The target is a 2'-5' RNA ligase from Bacteriovoracales.

Target sequence: MLSKLFVALNFRSDTALSRKIDGFKKRYDPKYRQRSFPHMALLAPFEVNPTDVNNLGGELKEELESFFYGHNSPLKLAFTGVGILQTKRNNVVHLIPSYCPDLKFCSDLVLDICTSFVPAGQKYKANDRQFLPLGYFSLMDNMIEVIEQIKIEFSRNSELTLDGISLYEQKNGSWLLREELISFEDNQDTFLQLQERSI

Starting binder sequence: GKAIKIESKEQLEKYIKAFRKKRKEYLKKNGLSEDDDFDEFDGLYDEDGLEIQIHGGDIYVHFSNDDFDDFVKELQ

Backbone model:
């Protein structure tokens, strides 16, 4: 049996945009109470041998720590728009990220590491399209209302601040946090401490 | 995929109604319900969806090349 995983960015929940996202989800996502604050998956979920998960996590952690070493401020992501993706199974409202070179590099790094652990003979088409979900809808009877609220609430560029990057594993049909790969708790205090040492 | 800029509420409603009809047909053929609990990634990375994108107040409809011609025919 293979382990099903994904890697995602986590964002601070105490910003103006994060509160707006939370309020939108509360109004329109019927499963609001069952979902954590939104995260942005860096790639489509993938499967690995269970015995490799610890090594995968270790490599991800090492490379992400190396990448973020020396960054002077928390990574902030802007968004250019909102998508409403209607598939045969799901309807998802999501933010569309602006191009960010640091995000692209981080995403490519994670993609390369994760795909290197996919077993030979396992079918996996790497897909690094990034979604920041605002909600999942089973019925879209109110789609015109949702679109009008999106135009009001999300018409201008807003930013989220990266809080960490985490590895998630699917257990019994649910996605559970497996490991925090990197965390940026109290990033301003951390940067102040680094500045004080530069003397 | 191809993108069509939506110029009116009537045009938007027409696309939404058409896609909703296709989704209903798919669910029925597969013995699924709109109320079924799908995993958050189900279909998210598939190439056979319709997407409405809103940028600065402008509305666009995007869909895969495989679905484009059939979808446009249903609207005309």
């Amino acid at each position: 049996m293979l382990s099903k995983l994904f890697v995602a960015l986590n964002f601070r929940s105490d910003t103006a945009l994060s509160r707006k996202i939370d309020g939108f989800k509360k109004r329109y996502d019927p499963k609001y109470r069952q979902r954590s604050f939104p995260h942005m998956a860096l790639l489509a979920p993938f499967e690995v041998n269970p015995t490799d998960v610890n090594n995968l996590g270790g490599e991800l952690k090492e490379e992400l720590e190396s990448f973020f070493y020396g960054h002077n401020s928390p990574l902030k992501l802007a968004f250019t728009g909102v998508g409403i993706l209607q598939t045969k199974r799901n309807n998802v409202v999501h933010l569309i990220p602006s191009y960010c070179p640091d995000l692209k590099f981080c995403s490519d790094l994670v993609l390369d590491i994760c795909t290197s652990f996919v077993p030979a003979g396992q079918k996996y088409k790497a897909n690094d399209r990034q979604f920041l979900p605002l909600g999942y809808f089973s019925l879209m009877d109110n789609m015109i209302e949702v679109i009008e609220q999106i135009k009001i609430e999300f018409s201008r560029n807003s930013e989220l601040t990266l809080d960490g990057i985490s590895l998630y594993e699917q257990k019994n049909g649910s996605w559970l946090l497996r490991e925090e790969l990197i965390s940026f708790e109290d990033n301003q205090d951390t940067f102040l401490q680094l500045q004080e040492r530069s003397i | 995929g191809k993108a069509i800029k939506i110029e009116s509420k009537e045009q938007l409603e027409k696309y939404i109604k058409a896609f909703r009809k296709k989704r209903k047909e798919y669910l029925k053929k597969n013995g699924l319900s709109e109320d079924d609990d799908f995993d958050e990634f189900d279909g998210l990375y598939d190439e056979d969806g319709l997407e409405i994108q809103i940028h600065g107040g402008d509305i666009y409809v995007h869909f895969s090349n495989d679905d484009f011609d059939d979808f446009v025919k249903e609207l005309q």

All structures and binding outcomes here are computed predictions, and none has been measured in an experiment.

## Variant 1: position 53

Grafting Q to L at position 53 onto the starting binder, our first reference, leaves its predicted grip about the same. Q53, on the binder's first strand, rests against target I96, while leucine only grazes target V82, G83 and I96. A nonpolar side chain looks suited to this patch, but it seems to bury too little to matter. The reference stays.

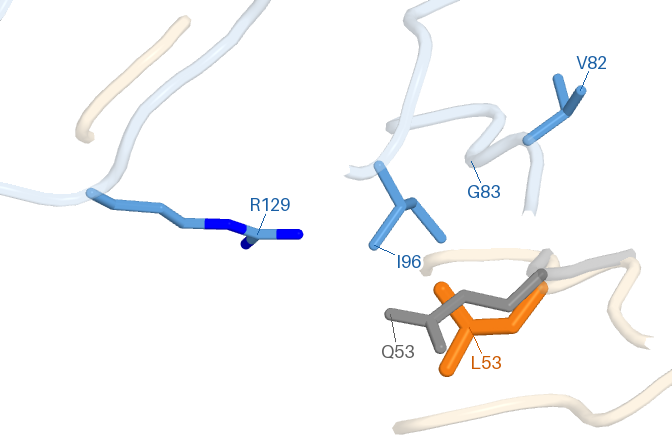
Q to L at position 53 near target V82, G83 and I96, with the old side chain gray, the new one orange and target residues blue. Each close-up shows one of several predicted models, with close polar atoms joined by dashes; the text counts only contacts that most of the models share.

## Variant 2: position 41

F to M at position 41 leaves the modelled hold much as it was. In the binder's loop, F41 nestles among target F6, A41, P45 and W175. Methionine keeps all but A41, suggesting that a flexible hydrophobic chain can stand in for the ring. The replacement is not kept.

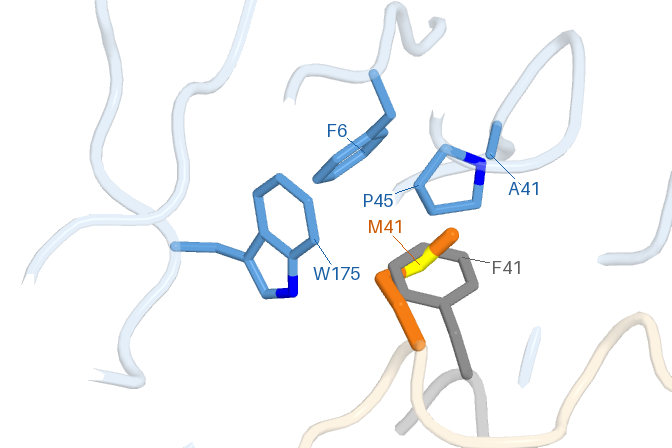
F to M at position 41, with target F6, A41, P45 and W175.

## Variant 3: positions 20, 44 and 51

With R to L at position 20, L to K at position 44 and E to M at position 51, the predicted grip is looser than before. Methionine at 51 lies against target L85 and H94, but cannot make the glutamate's hydrogen bond to H94 or salt bridge to R129. Binder K44 gives up target V92 while its backbone bonds to target R129, and binder L20 settles against target M140. The losses at 44 or 51 may be responsible, and the set is dropped.

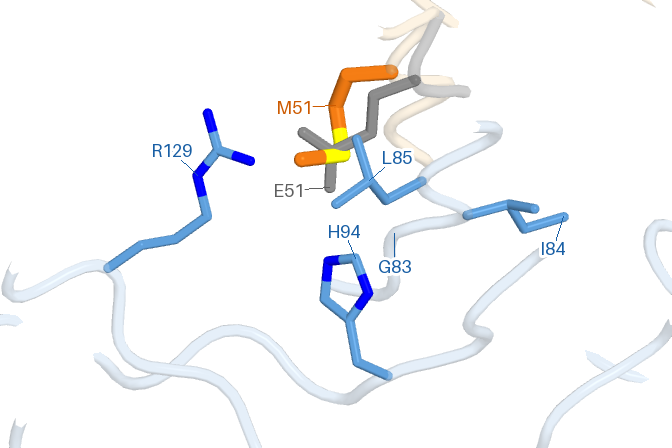
E to M at position 51, with target L85, H94 and R129.

## Variant 4: positions 34, 55 and 59

Here E to D at position 34, H to L at position 55 and I to Y at position 59 are examined together. Predicted binding is diminished. The shorter binder D34 scarcely reaches target L139, and leucine at 55 cannot reproduce the histidine's hydrogen bond to the backbone of target T80. Binder Y59 meets target I147 and bonds to E148, apparently without making up the difference. The reference stands.

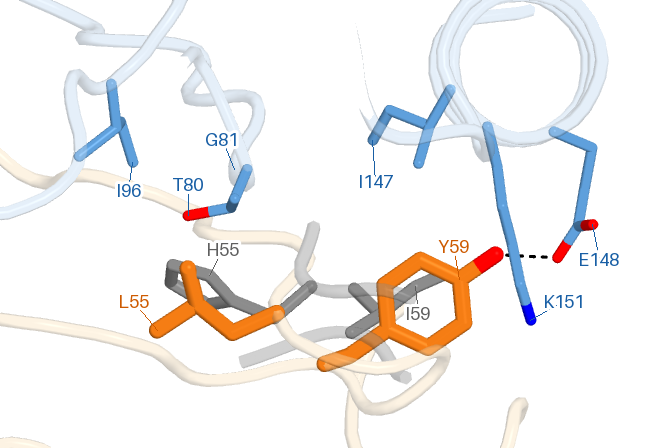
I to Y at position 59 and H to L at position 55, with target T80, I96, I147 and E148.

## Variant 5: positions 37, 39 and 53

Computed affinity following D to E at position 37, D to Y at position 39 and Q to Y at position 53 turns out lower. Binder D39 hydrogen-bonds to target Q170 and W175, and through its backbone to N90; tyrosine trades all this for contact with target G173. Position 37 loses its salt bridge to target K31, while position 53 still leans on target I96. The loop's lost polar contacts are a plausible cause, and nothing is carried forward.

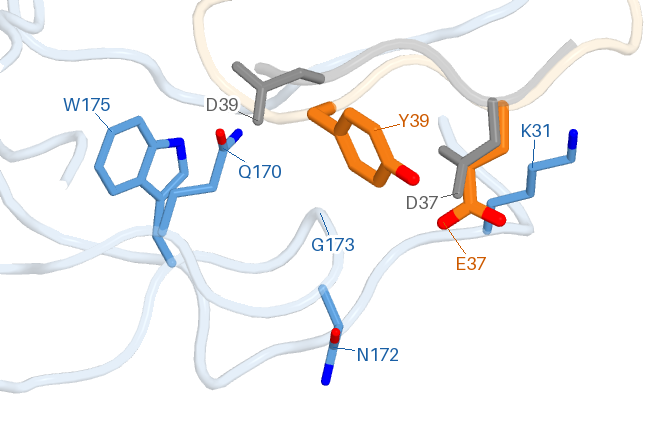
D to Y at position 39 and D to E at position 37, with target K31, Q170, G173 and W175.

## Variant 6: positions 37, 49 and 71

Introducing D to E at position 37, G to V at position 49 and F to Y at position 71 leaves the predicted grip essentially unchanged. This time binder E37 keeps the salt bridge to target K31, so the longer acid need not break it. Valine gives position 49 a side chain to lay against target L85 and T87, while position 71 stays off the interface. Losses elsewhere, including binder D39's backbone bond to target N90, may offset the new packing. The reference is retained.

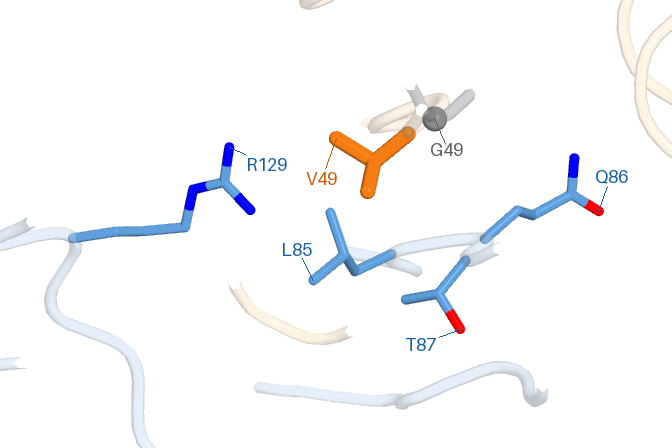
G to V at position 49, with target L85, Q86 and T87.

## Variant 7: positions 40 and 44

E to Y at position 40 with L to S at position 44 leaves the modelled hold looser. Binder Y40 stays against target Y136 but loses W175. Serine at 44 bonds to the backbone of target R129, giving up the leucine's hydrophobic contact with V92 and F131. The loop's backbone bonds to target N90 also disappear, suggesting that it sits less snugly. Neither replacement is kept.

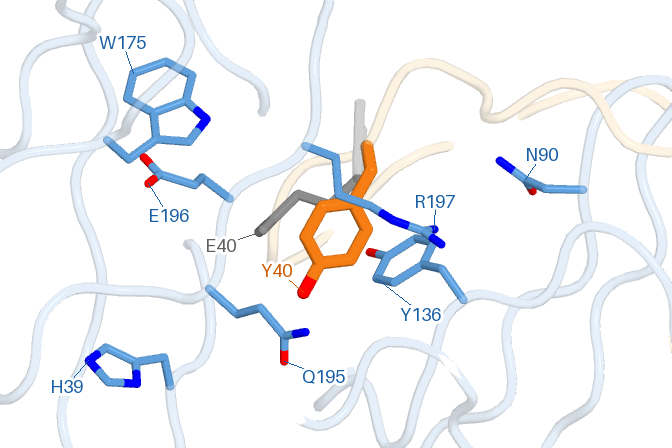
E to Y at position 40, with target N90, Y136 and W175.

## Variant 8: position 38

With F to D at position 38, the predicted grip is neither clearly tighter nor looser. The binder's ring lies against target R89, whereas aspartate only brushes that arginine and forms no salt bridge despite its opposite charge. Binder R23 meanwhile picks up contact with target R89 and N90. The ring appears dispensable, though the reference keeps it.

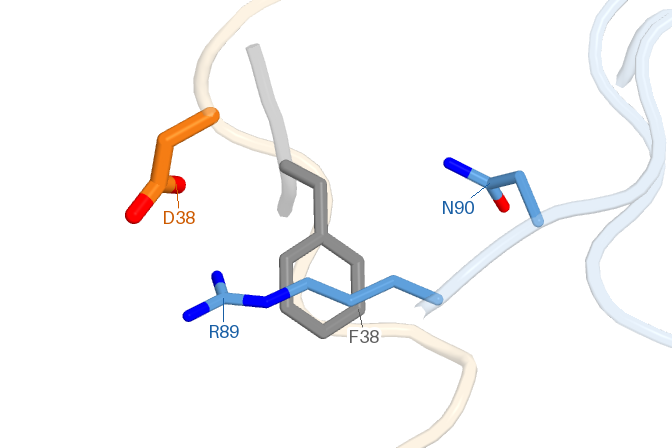
F to D at position 38, with target R89 and N90.

## Variant 9: positions 50, 51 and 53

Here L to M at position 50, E to N at position 51 and Q to L at position 53 come together. Predicted binding is enhanced, and this variant becomes the reference. Binder M50 preserves the backbone pairing with target Q86 and adds packing against it. Binder N51 remains against target L85 but gives up the bonds to H94 and R129, and binder L53 makes only glancing contacts.

The glutamate's salt bridge is evidently not essential in this setting. The strand may simply fit better, but no single replacement can take the credit, and L53 alone makes little difference in variant 1.

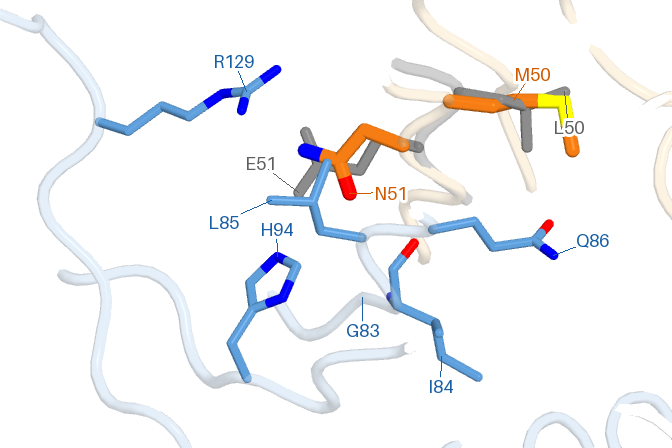
E to N at position 51 and L to M at position 50, with target L85, Q86, H94 and R129.

## Variant 10: positions 23 and 52

Computed affinity following R to S at position 23 and I to Q at position 52 turns out far lower. From the binder's first helix, R23 hydrogen-bonds to the backbone of target K88, R89 and S138. The much shorter serine makes none of these bonds and instead touches target L139. Glutamine at 52 keeps the strand pairing with target I84 but loses the hydrophobic contact with I147. Binder D48's salt bridge to target K88 goes too. Either replacement could be costly, and both are discarded.

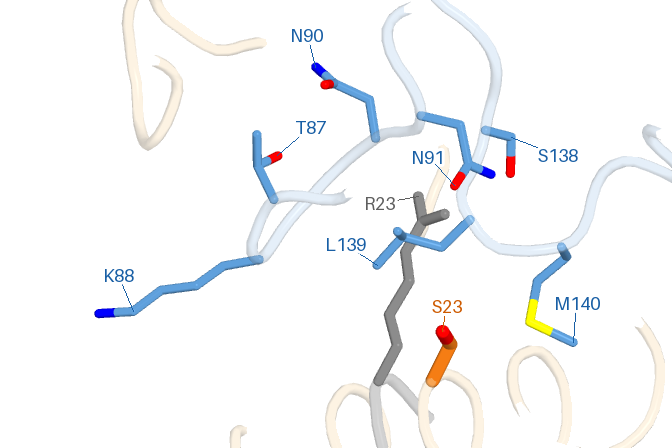
R to S at position 23, with target K88, N90, S138 and L139.

## Variant 11: position 49

Grafting G to V at position 49 alone onto the reference leaves its predicted grip about the same. As in variant 6, the valine lies against target L85 and T87, where glycine merely skims Q86. Binder D39 loses its bond to target Q170. There seems to be room for a side chain here but little reward, so the glycine stays.

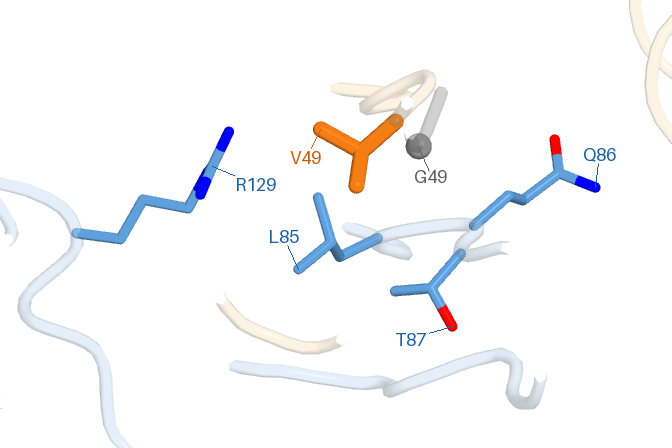
G to V at position 49, beside target L85, Q86, T87 and R129.

## Variant 12: positions 27, 34 and 51

L to A at position 27, E to N at position 34 and N to L at position 51 leave the modelled hold looser. The binder loses light contacts from position 27 to target K88 and from position 34 to target S138 and L139. Leucine at 51 keeps target L85 and adds G83. These small shifts do not readily explain the decline, and the set is dropped.

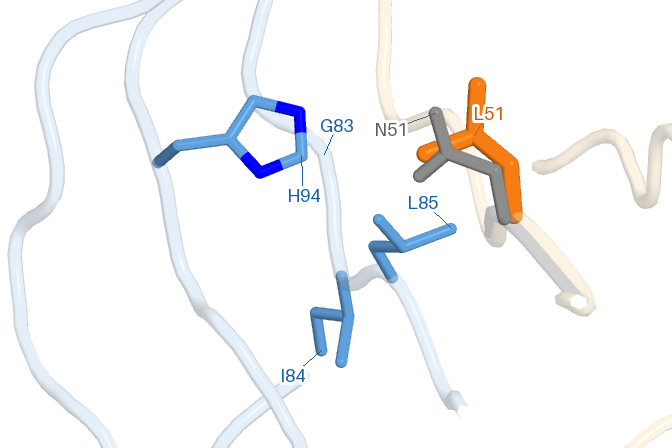
N to L at position 51, with target G83, I84, L85 and H94.

## Variant 13: positions 9, 23 and 27

With K to Y at position 9, R to D at position 23 and L to R at position 27, the predicted grip is looser than the reference's. Binder D23 still touches target K88 but makes none of the arginine's bonds to the target backbone. Binder R27 takes over the bond to target R89, and binder Y9 lies against target I144 and bonds to E148. A decline despite these gains fits the idea that R23 matters, although neither this variant nor variant 10 isolates it. The reference stands.

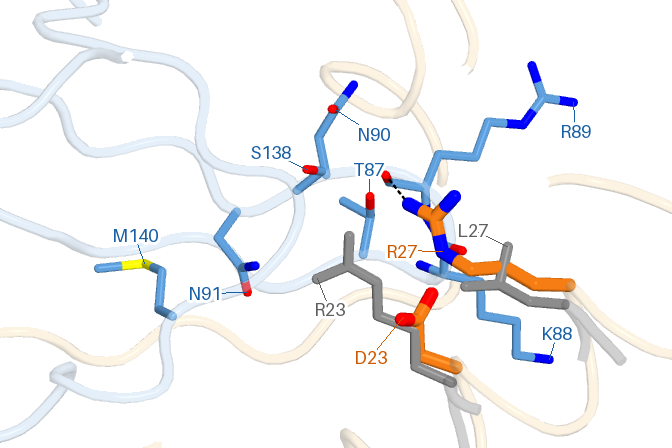
R to D at position 23 and L to R at position 27, with target K88, R89, N90 and S138.

## Variant 14: positions 18 and 20

Here A to E at position 18 is paired with R to N at position 20. Predicted binding is enhanced, and both pass into the new reference. Binder R20 lies against target M140 and forms a salt bridge with D141; the smaller asparagine instead hydrogen-bonds to target Q86. Nearby, binder R23 shifts its bonds from the backbone of target R89 and S138 to that of T87 and N90.

The helix may now sit better against this target loop. Position 18 makes no lasting contact with the target before or after, but an indirect contribution cannot be excluded.

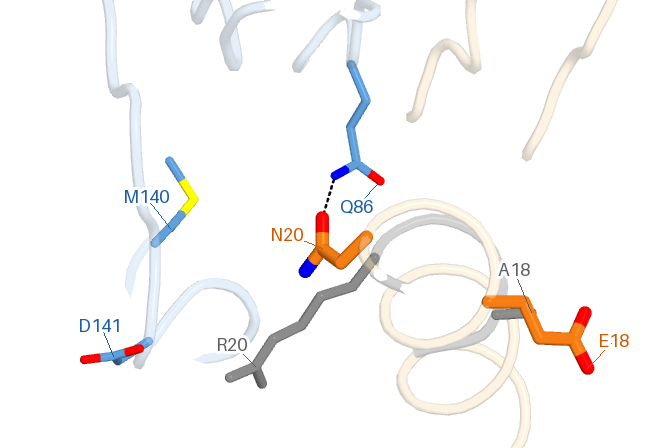
R to N at position 20 and A to E at position 18, with target Q86, M140 and D141.

## Variant 15: position 26

Computed affinity following Y to E at position 26 turns out lower. Binder Y26 rests against target K88. One might expect glutamate to pair with that lysine, but it finds no stable partner on the target. A broad ring against the lysine's long side chain seems more useful here than an opposite charge, and the tyrosine stays.

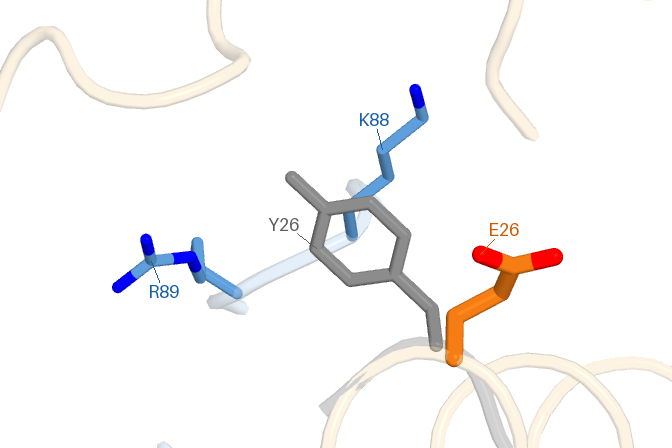
Y to E at position 26, with target K88 and R89.

## Variant 16: position 27

Introducing L to A at position 27 on its own loosens the predicted grip. Binder L27 only grazes target K88, and alanine loses even that. So small a contact hardly explains the result; the leucine may also help position the binder's helix and adjoining loop. The same replacement could account for part of the decline in variant 12. It is not kept.

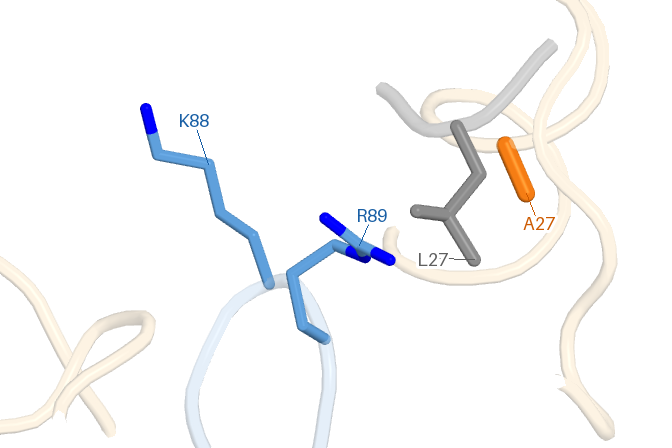
L to A at position 27, with target K88 and R89.

## Variant 17: position 62

H to F at position 62 leaves the modelled hold tighter, and this variant becomes the reference. On the binder's second strand, neither side chain makes a lasting contact with the target, so the effect is presumably indirect. The backbones of binder E40 and D42 gain bonds to target N90, and that of binder G43 to target T87, while binder R23 loses its bonds to target T87 and N91. A more hydrophobic ring may steady the binder's fold and seat the loop better, though the contacts do not establish this.

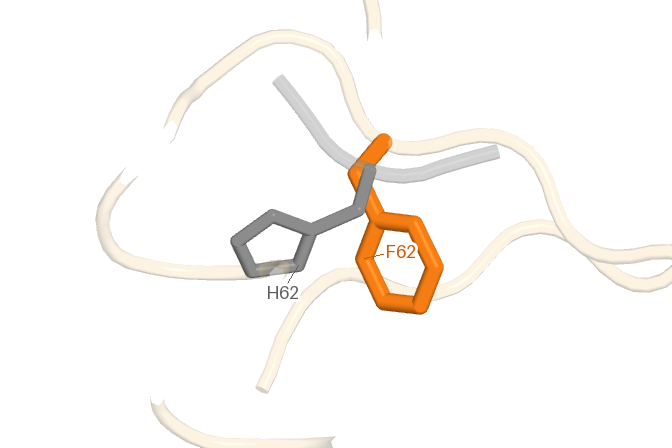
H to F at position 62, with no target residue near enough to be drawn.

## The resulting binder

Variant 17 is the best design overall, with far better predicted binding than the start and a confidently modelled interface. It carries A to E at position 18, R to N at position 20, L to M at position 50, E to N at position 51, Q to L at position 53 and H to F at position 62.

Final binder sequence: GKAIKIESKEQLEKYIKEFNKKRKEYLKKNGLSEDDDFDEFDGLYDEDGMNILIHGGDIYVFFSNDDFDDFVKELQ

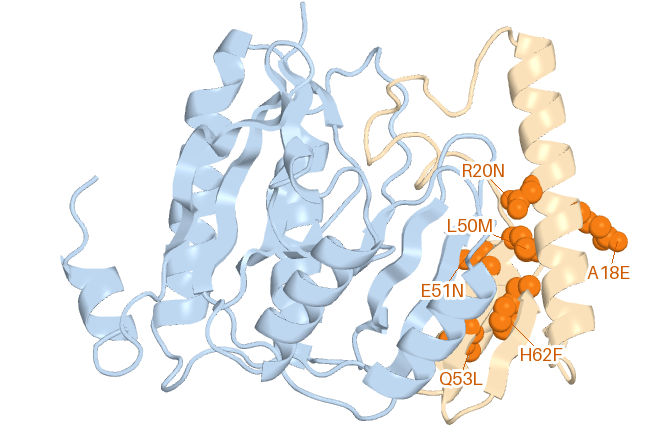
The whole final complex, with the target pale blue, the binder pale orange and side chains that differ from the start as orange spheres.

## What this target wants from a binder

The predictions favor a strand whose backbone pairs, at binder positions 50, 52 and 54, with target Q86, I84 and V82. Isoleucines at 52 and 54 supply hydrophobic packing, and binder H55 bonds to the backbone of target T80. Along this strand, M50, N51 and L53 are favored as a set.

On the binder's first helix, L12 and I16 offer nonpolar side chains to target I144 and M143. Around target K88, the models favor a long hydrogen-bond donor at binder position 23, an aromatic ring at 26 and leucine over alanine at 27. Binder E18 and N20 help as a pair.

In the binder's loop, the preference is for hydrophobic side chains at 41, where F or M serves, and at 44, with Y45 spread across target P45, F131 and their neighbors and binder D39 bonding to target W175. Away from the interface, phenylalanine is preferred to histidine at 62. The final model also places the second helix's F68 and V72 against target I96 and its D69 against target R129, although no variant tests these positions.

The clearest things to avoid are glutamate at 26 and alanine at 27, each of which lowers predicted binding alone. Combined replacements also argue, less directly, against removing R23, D39 or H55, putting polar side chains at 44 or 52, or making 51 hydrophobic. Extra contact, as with valine at 49, is not by itself enough to improve predicted binding.